# Mutations in an antibody Fv modelled against a DUF1456 domain-containing protein

Target, a DUF1456 domain-containing protein from Pasteurellaceae (possibly a single domain of it): MNLLSMTKNQIFNLLYNLSGYSFNEKAFVELLKKRGFEASTGKIRNWRRANTDNQNYRPVPDFVLEVIFEEFFKAKRANDGVLTLPFIQPVKKIEEK

Starting antibody Fv: VH: EVKLEESGGGLVQPGGSMKLSCVASGITFSKYSMSWVRQSPEKGLEWVAEILPPKYNYATHYAASVKGRFTISRDDSKSSVYLQMNNLRPEDTGIYYCTTSETLYEYKYYWGQGTSLTVSS VL: DIVLTQSPASLAVSLGQRATISCRASESLSSINYYELNWFQQRPGQPPKLLIYAAKKLASGVPARFSGSGSGTDFSLNIHPMEEDDTAMYFCQQDYGIPITFGGGTKLEIK

This is the structural model for those sequences.
Amino acid sequence: MNLLSMTKNQIFNLLYNLSGYSFNEKAFVELLKKRGFEASTGKIRNWRRANTDNQNYRPVPDFVLEVIFEEFFKAKRANDGVLTLPFIQPVKKIEEK
Amino acid sequence: EVKLEESGGGLVQPGGSMKLSCVASGITFSKYSMSWVRQSPEKGLEWVAEILPPKYNYATHYAASVKGRFTISRDDSKSSVYLQMNNLRPEDTGIYYCTTSETLYEYKYYWGQGTSLTVSS
Amino acid sequence: DIVLTQSPASLAVSLGQRATISCRASESLSSINYYELNWFQQRPGQPPKLLIYAAKKLASGVPARFSGSGSGTDFSLNIHPMEEDDTAMYFCQQDYGIPITFGGGTKLEIK
């Protein structure tokens, strides 16, 4: 690990967990598709891996980092300037309504 | 003032082709996704196609009913979006609206006034 | 495809009273406090016009008597007090997934 900085995969994993997309992987796949990027839950899991020695490690594309970061601002604006984390709701909880 | 002006509609026979155009003013065009939405009494409002801005490499999406027959394109230097429609069917009849979608900076959806397409023998 | 079911199909409301229009999505649209659900107004002979975005946010220039609420799969548009100019068709629309889809519409008129 670089003591002076986080890697892009580490940053992506942090944002993915903080947003709540980890509770609703389908929502993030749909978001990436909307932005014209081919995505799957498998690709997302590989981008969350920080260990470059892992055979399934794949560097997160810059576009994906940008898209997920933008969602934090969109969620904040949609909630009157207040950002409550996570802003992505668990799928099971939504289905129980 | 934001303005979207569609043109190119009319009467066409089944199997024919038509190209719609839409010119935008009052916005920074390159920041917006552009879409075509059609309206008919039978199906109501139906999204047809969209093309994303340069930031997303002009990615396109199509409704299943038009995929392979319709092509959306844009010319950002002319603030214009186009819909090339081939192999037209009576079911494609309706009013075609040019629309924008949100950007990161604005939650605004603008609509043009619509251009009428009739596909009939 | 995400199906949006609006109810009622037609509604007559007296001036000054409350109109409530419902939109139900066939699957969850988004998270707590953030949804890809919009409301549009279409007056006769005119294109649709954005009223509400992100389920509850008023679009620019829209009067405060319009409001949106809901979460998950169930959303509502409220108009209070009802005014003459509010006679129109109202549509919900989701921009959560591809394809983008619309509700079937609700005709609102003065009783």

The site is mostly helical. It includes a charged stretch from K26 to R35, a helical segment from F63 to A78 that mixes charged and hydrophobic side chains, S19 and Y21, and adjoining loop residues such as N24, D80 and T84. Binder residues are marked HC (heavy chain) or LC (light chain) and numbered sequentially along each chain; unmarked residues belong to the target.

All structures and binding effects here are computed, and none comes from an experiment. Each mutant is made from, and compared with, the baseline, which is the best design up to that point.

## CDR-L1 and the target's C-terminal stretch

Changing I to N at position 32 of the LC lowers predicted affinity, and the starting design remains the baseline. LC I32 forms a backbone-to-backbone hydrogen bond with F87 and rests against Q89, whereas the asparagine only grazes F87 and I88. Since the lost bond involves no side chain, the hydrophobic isoleucine probably helps to position the loop.

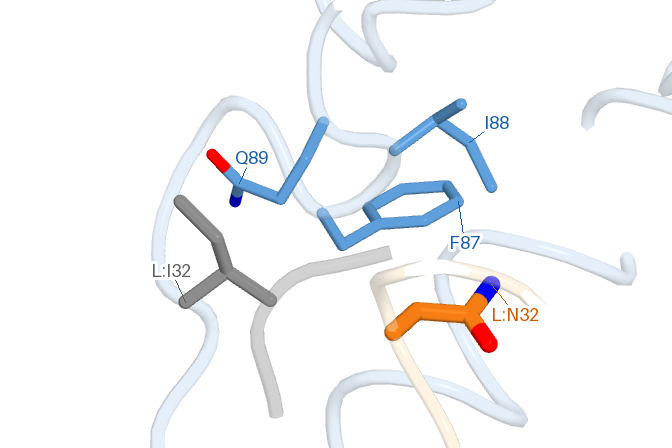
I to N at LC position 32 near F87, I88 and Q89, with the old side chain in gray, the new one in orange and target residues in blue. In every panel, a dashed line is a polar contact in that particular model; a bond that most other predictions lack is treated as absent in the text.

## CDR-H2 around R35

The mutant with L to P at position 52 of the HC ranks far worse and is set aside. HC L52 lies against R35, whose long aliphatic stem offers a surface for a hydrophobic partner. With proline, the complex cannot be modelled reliably. Its short ring and constrained backbone may both disturb the fit.

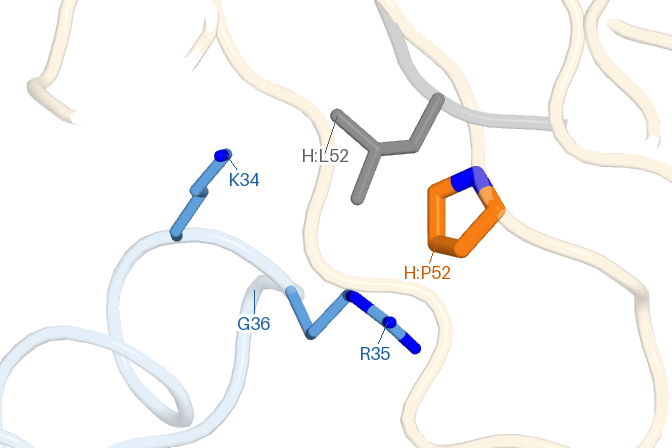
L to P at HC position 52, with K34, R35 and G36.

Predicted affinity also falls sharply with L to M at position 52 of the HC. Methionine is hydrophobic and close to leucine in size, yet the contact with R35 gives way to an uncertain binding arrangement. This suggests that the branched shape of leucine matters as well as its hydrophobicity, and the baseline keeps it.

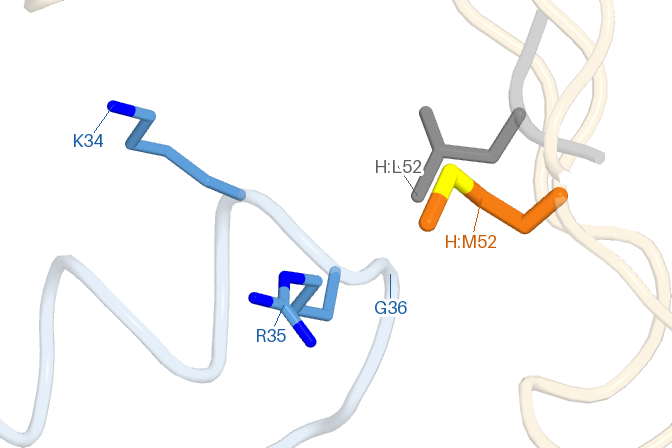
L to M at HC position 52, beside K34, R35 and G36.

Replacing Y with G at position 56 of the HC causes a large fall in predicted affinity, so the tyrosine stays. Its ring lies against R35 and F63, and it forms a hydrogen bond with E70. Glycine has no side chain to do either job, and the mutant has no dependable placement on the target. The ring plausibly serves as a bridge between the two helical regions.

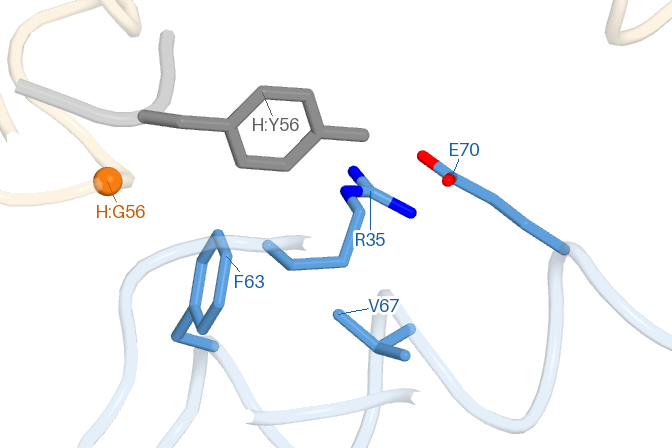
Y to G at HC position 56, with R35, F63, V67 and E70.

## CDR-L3 and CDR-H2 along the K26 to R35 stretch

With Y to F at position 96 of the LC, predicted affinity rises, and this mutant becomes the baseline. The tyrosine touches A27, while the phenylalanine lies against both A27 and E30. Removing the hydroxyl may let the ring settle closer to the helix. Elsewhere, LC Y34 gains a hydrogen bond to E71.

CDR-L1 also sits differently in the new baseline. LC S31, previously bonded to the backbone of F87, now forms hydrogen bonds with Y21 and E71, and LC I32 occupies a largely hydrophobic pocket formed by S19, Y21, E71, F72 and A75. The benefit may therefore extend beyond the mutated residue.

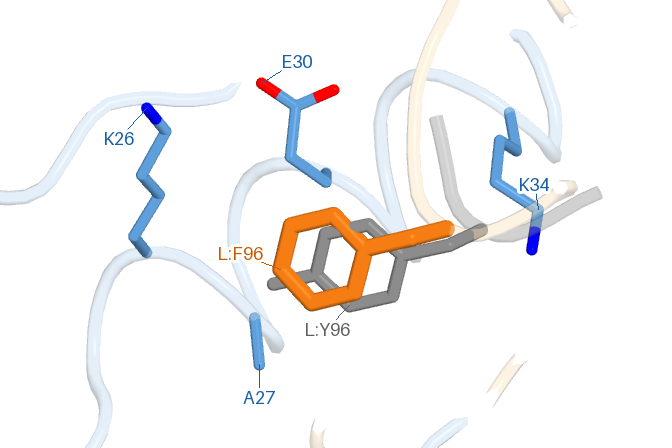
Y to F at LC position 96, with K26, A27, E30 and K34.

A mutant carrying L to F at position 52 of the HC ranks far below this baseline and is dropped. In place of the leucine contact with R35, there is again no trustworthy model of the complex. With a smaller ring, a flexible chain and a larger aromatic group all faring badly, the position appears to demand a close match in shape.

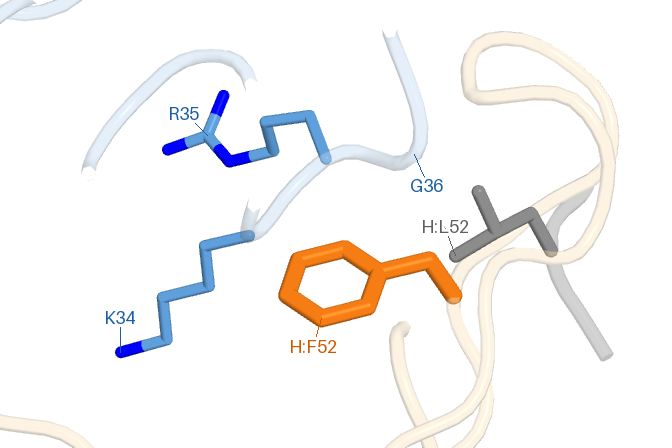
L to F at HC position 52, next to K34, R35 and G36.

## The light-chain contact surface

For S to D at position 31 of the LC, predicted affinity falls steeply, and the serine is retained. Its small hydroxyl forms the hydrogen bonds with Y21 and E71. Aspartate would bring a negative charge next to E71 and cannot normally donate a hydrogen bond to it. That conflict is a likely cause, although the mutant's placement is too uncertain to confirm it.

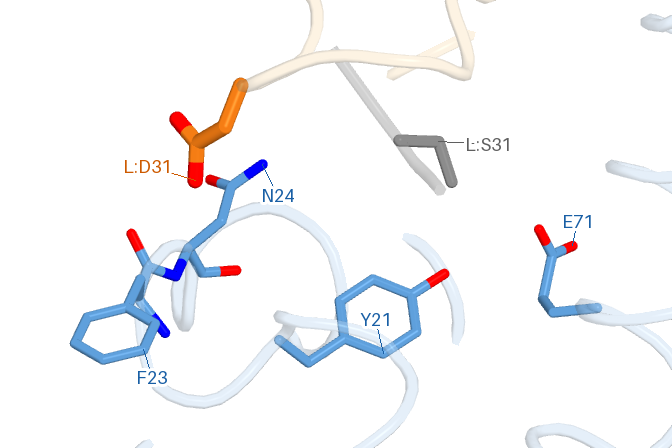
S to D at LC position 31, with the mutant laid onto the earlier design's pose near Y21, F23, N24 and E71.

Combining Y to A at position 34 and F to D at position 96, both in the LC, leaves the ranking about the same, and neither mutation is kept. LC Y34 bonds to E71 and covers K74, A75 and A78, whereas alanine makes no lasting contact. LC D96 gives up A27 and E30 and only brushes K34. LC E36 loses its salt bridges with K34 and K74, but also its unfavorable closeness to E71.

Meanwhile, HC E102 forms a salt bridge with K74, and HC Y107 rests against that lysine and bonds to its backbone. These heavy-chain gains may offset the loss of two aromatic rings, but the effects of the two mutations cannot be separated.

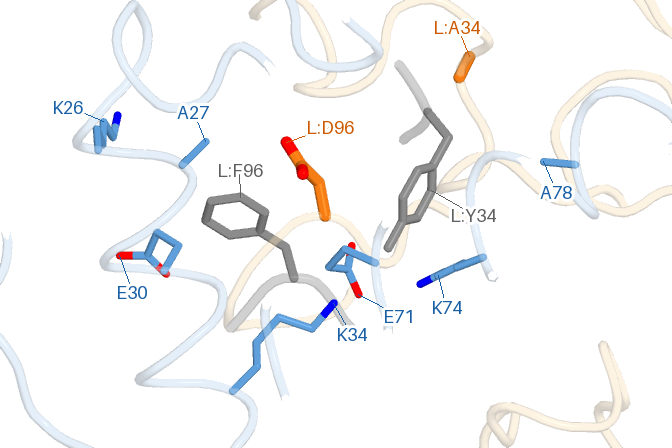
Y to A at LC position 34 and F to D at LC position 96, with K26, A27, E30, K34, E71, K74 and A78.

The mutant with I to T at position 32 of the LC ranks far worse and is discarded. Threonine leaves the pocket around Y21 and F72 and has only glancing contact with F87 and Q89. LC F96 also loses E30, while LC D95 gains a salt bridge with K34 and LC E36 is no longer close to E71. Threonine is branched like isoleucine but smaller and polar. Together with the asparagine result, this suggests that the position needs hydrophobic bulk.

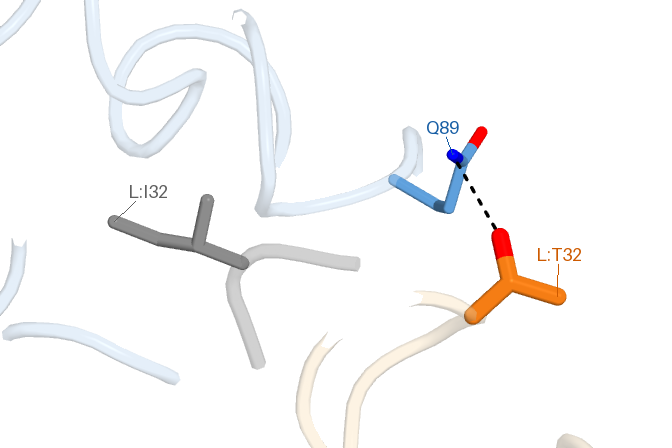
I to T at LC position 32, with the old binder laid onto the new pose beside Q89.

Changing S to L at position 30 of the LC raises predicted affinity and gives a new baseline. Both residues make the same backbone hydrogen bond to N24, so the direct contact does not explain the gain. The differences lie elsewhere: LC N33 now touches A75 and bonds to T84, and HC Y107 meets K74. Leucine may favor a loop conformation that seats these residues better.

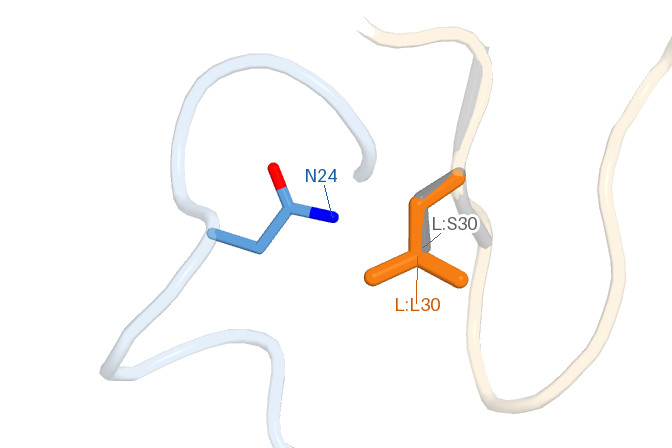
S to L at LC position 30, next to N24.

Predicted affinity is essentially unchanged by I to L at position 32 together with Y to T at position 34 of the LC, and the baseline stands. Leucine keeps the pocket contacts with S19, Y21, E71 and F72, missing only A75. Threonine gives up the tyrosine's bond to E71 and its contact with K74, and just skims A75 and A78. LC S31 loses its bond to E71 and LC N33 its contact with A75, while LC I98 gains a backbone hydrogen bond to E30.

The result is consistent with a pocket that accepts another aliphatic residue of the same size. LC Y34 has now been replaced twice without a clear penalty, though each time alongside another mutation.

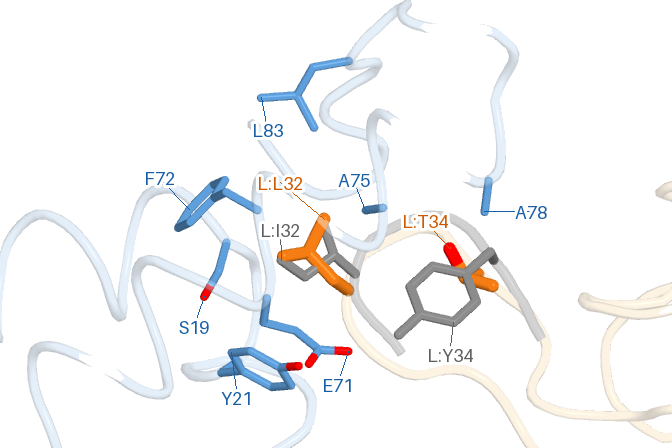
I to L at LC position 32 and Y to T at LC position 34, with S19, Y21, E71, F72, A75, A78 and L83.

## The heavy-chain contact surface

The ranking hardly moves with Y to E at position 107 of the HC, and the mutation is not adopted. The tyrosine lies against K74 and R77. Glutamate could in principle pair with either positive charge, but it makes no persistent contact with the target. The ring's contacts therefore seem to contribute little.

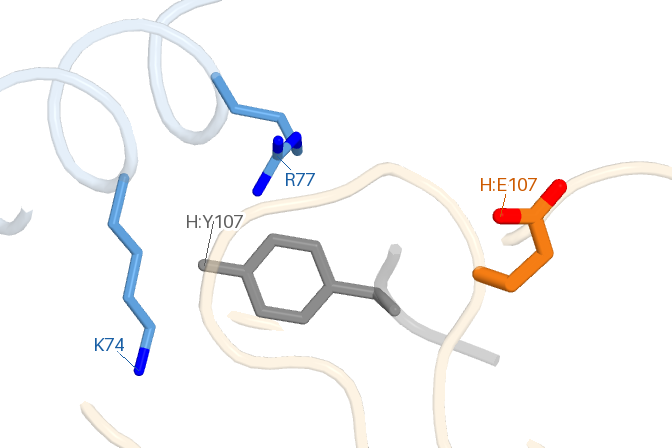
Y to E at HC position 107, near K74 and R77.

Pairing L to E at position 52 with Y to N at position 56, both in the HC, lowers predicted affinity greatly, and both are rejected. HC E52 still lies against R35, but forms no salt bridge despite the opposite charge. HC Y56, which in this baseline bonds to R35 and rests on both R35 and F63, is replaced by an asparagine that scarcely reaches R35. HC Y107 also loses K74.

New contacts from HC A59 to G36, LC D95 to K34 and LC I98 to E30 do not make up the difference. Either mutation could be responsible, since both positions are sensitive when changed alone.

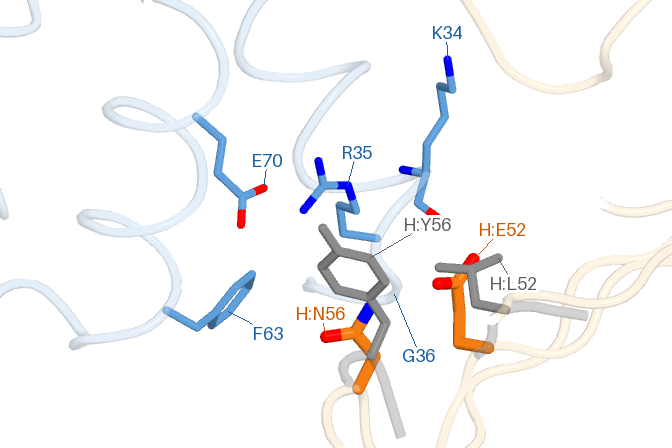
L to E at HC position 52 and Y to N at HC position 56, with K34, R35, G36, F63 and E70.

The mutant with L to F at position 104 and Y to D at position 107 of the HC ranks better, and both mutations enter the baseline. HC L104 touches E70 and makes a backbone hydrogen bond to R77. Phenylalanine keeps both interactions and extends to F73 and K74, where an aromatic ring and the stem of a lysine suit a broad nonpolar side chain. HC D107 loses the tyrosine's contacts with K74 and R77 and makes no stable ones of its own.

Nearby, HC T103 gains contact with R35, HC Y105 with R77 and HC E106 with K74, while LC E36 loses its salt bridge with K74. The wider reach of HC F104 is a plausible source of the gain, but neither mutation is modelled alone.

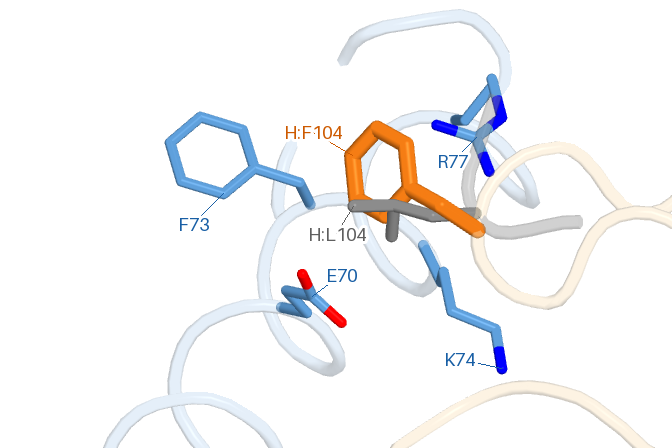
L to F at HC position 104, with E70, F73, K74 and R77.

## CDR-H2 and CDR-L2 at the rim

Introducing A to Q at position 59 of the HC with K to H at position 56 of the LC lowers predicted affinity, so the baseline is unchanged. Both new residues engage the target more closely. HC Q59 rests against G36, which the alanine only grazes, and LC H56 bonds to the backbone of A78, where the lysine lightly touches A78 and N79.

HC Y56 also gains a hydrogen bond to R35, and LC E36 a salt bridge with K34. However, HC F104 loses K74, and LC D95 loses its salt bridge with K34. The added rim contacts may come at the expense of more central ones, though the fall cannot be assigned to either mutation.

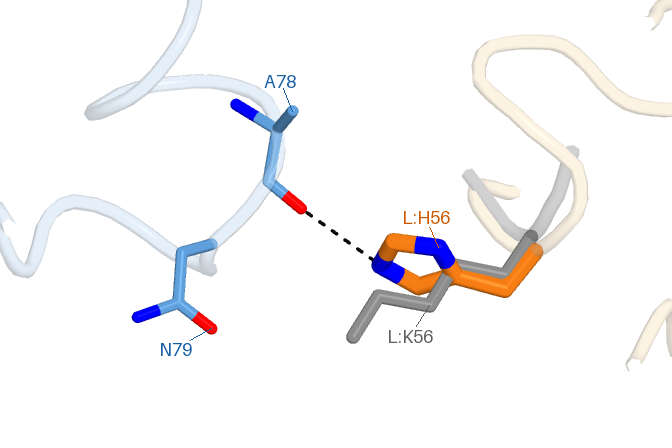
K to H at LC position 56, beside A78 and N79.

## The interface as a whole

The best design carries Y to F at LC position 96, S to L at LC position 30, L to F at HC position 104 and Y to D at HC position 107. It ranks far better than the starting design, and its interface is predicted with confidence.

Final sequence: VH: EVKLEESGGGLVQPGGSMKLSCVASGITFSKYSMSWVRQSPEKGLEWVAEILPPKYNYATHYAASVKGRFTISRDDSKSSVYLQMNNLRPEDTGIYYCTTSETFYEDKYYWGQGTSLTVSS VL: DIVLTQSPASLAVSLGQRATISCRASESLLSINYYELNWFQQRPGQPPKLLIYAAKKLASGVPARFSGSGSGTDFSLNIHPMEEDDTAMYFCQQDFGIPITFGGGTKLEIK

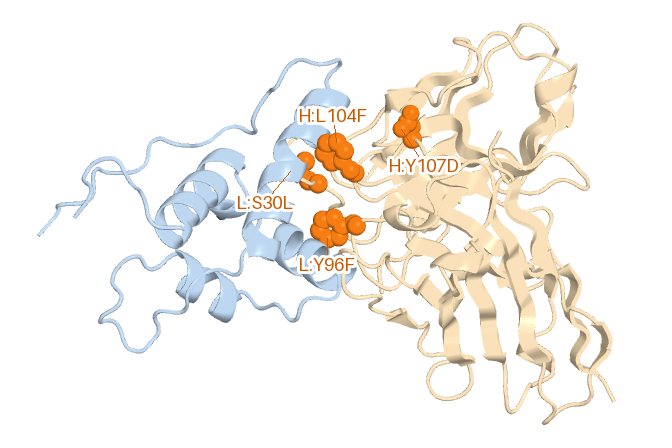
The whole final complex, with the target in pale blue, the binder in pale orange and the side chains that differ from the start as orange spheres.

The predictions favor a binder with two well-fitted anchors. At R35 and F63, they favor leucine at HC 52 and tyrosine at HC 56. Around Y21, E71 and F72, they favor a small hydrogen-bond donor at LC 31, next to isoleucine or possibly leucine at LC 32.

Around these anchors, the preferred design has phenylalanine at LC 96 against the K26 to E30 surface, leucine at LC 30, and phenylalanine at HC 104 against F73 and K74, the latter supported only in combination with aspartate at HC 107. Its modelled salt bridges pair HC K55 with E70, HC E106 with K74, LC E27 with K26, LC K57 with D80 and LC D95 with K34, though none of these binder residues is probed by mutation. HC 107 appears tolerant of change, as does LC 34 in double mutants.

The predictions disfavor reshaping HC 52, removing the ring at HC 56, placing a negative charge at LC 31 beside E71, and putting a small polar side chain at LC 32. They also caution against adding rim contacts if the central ones loosen as a result.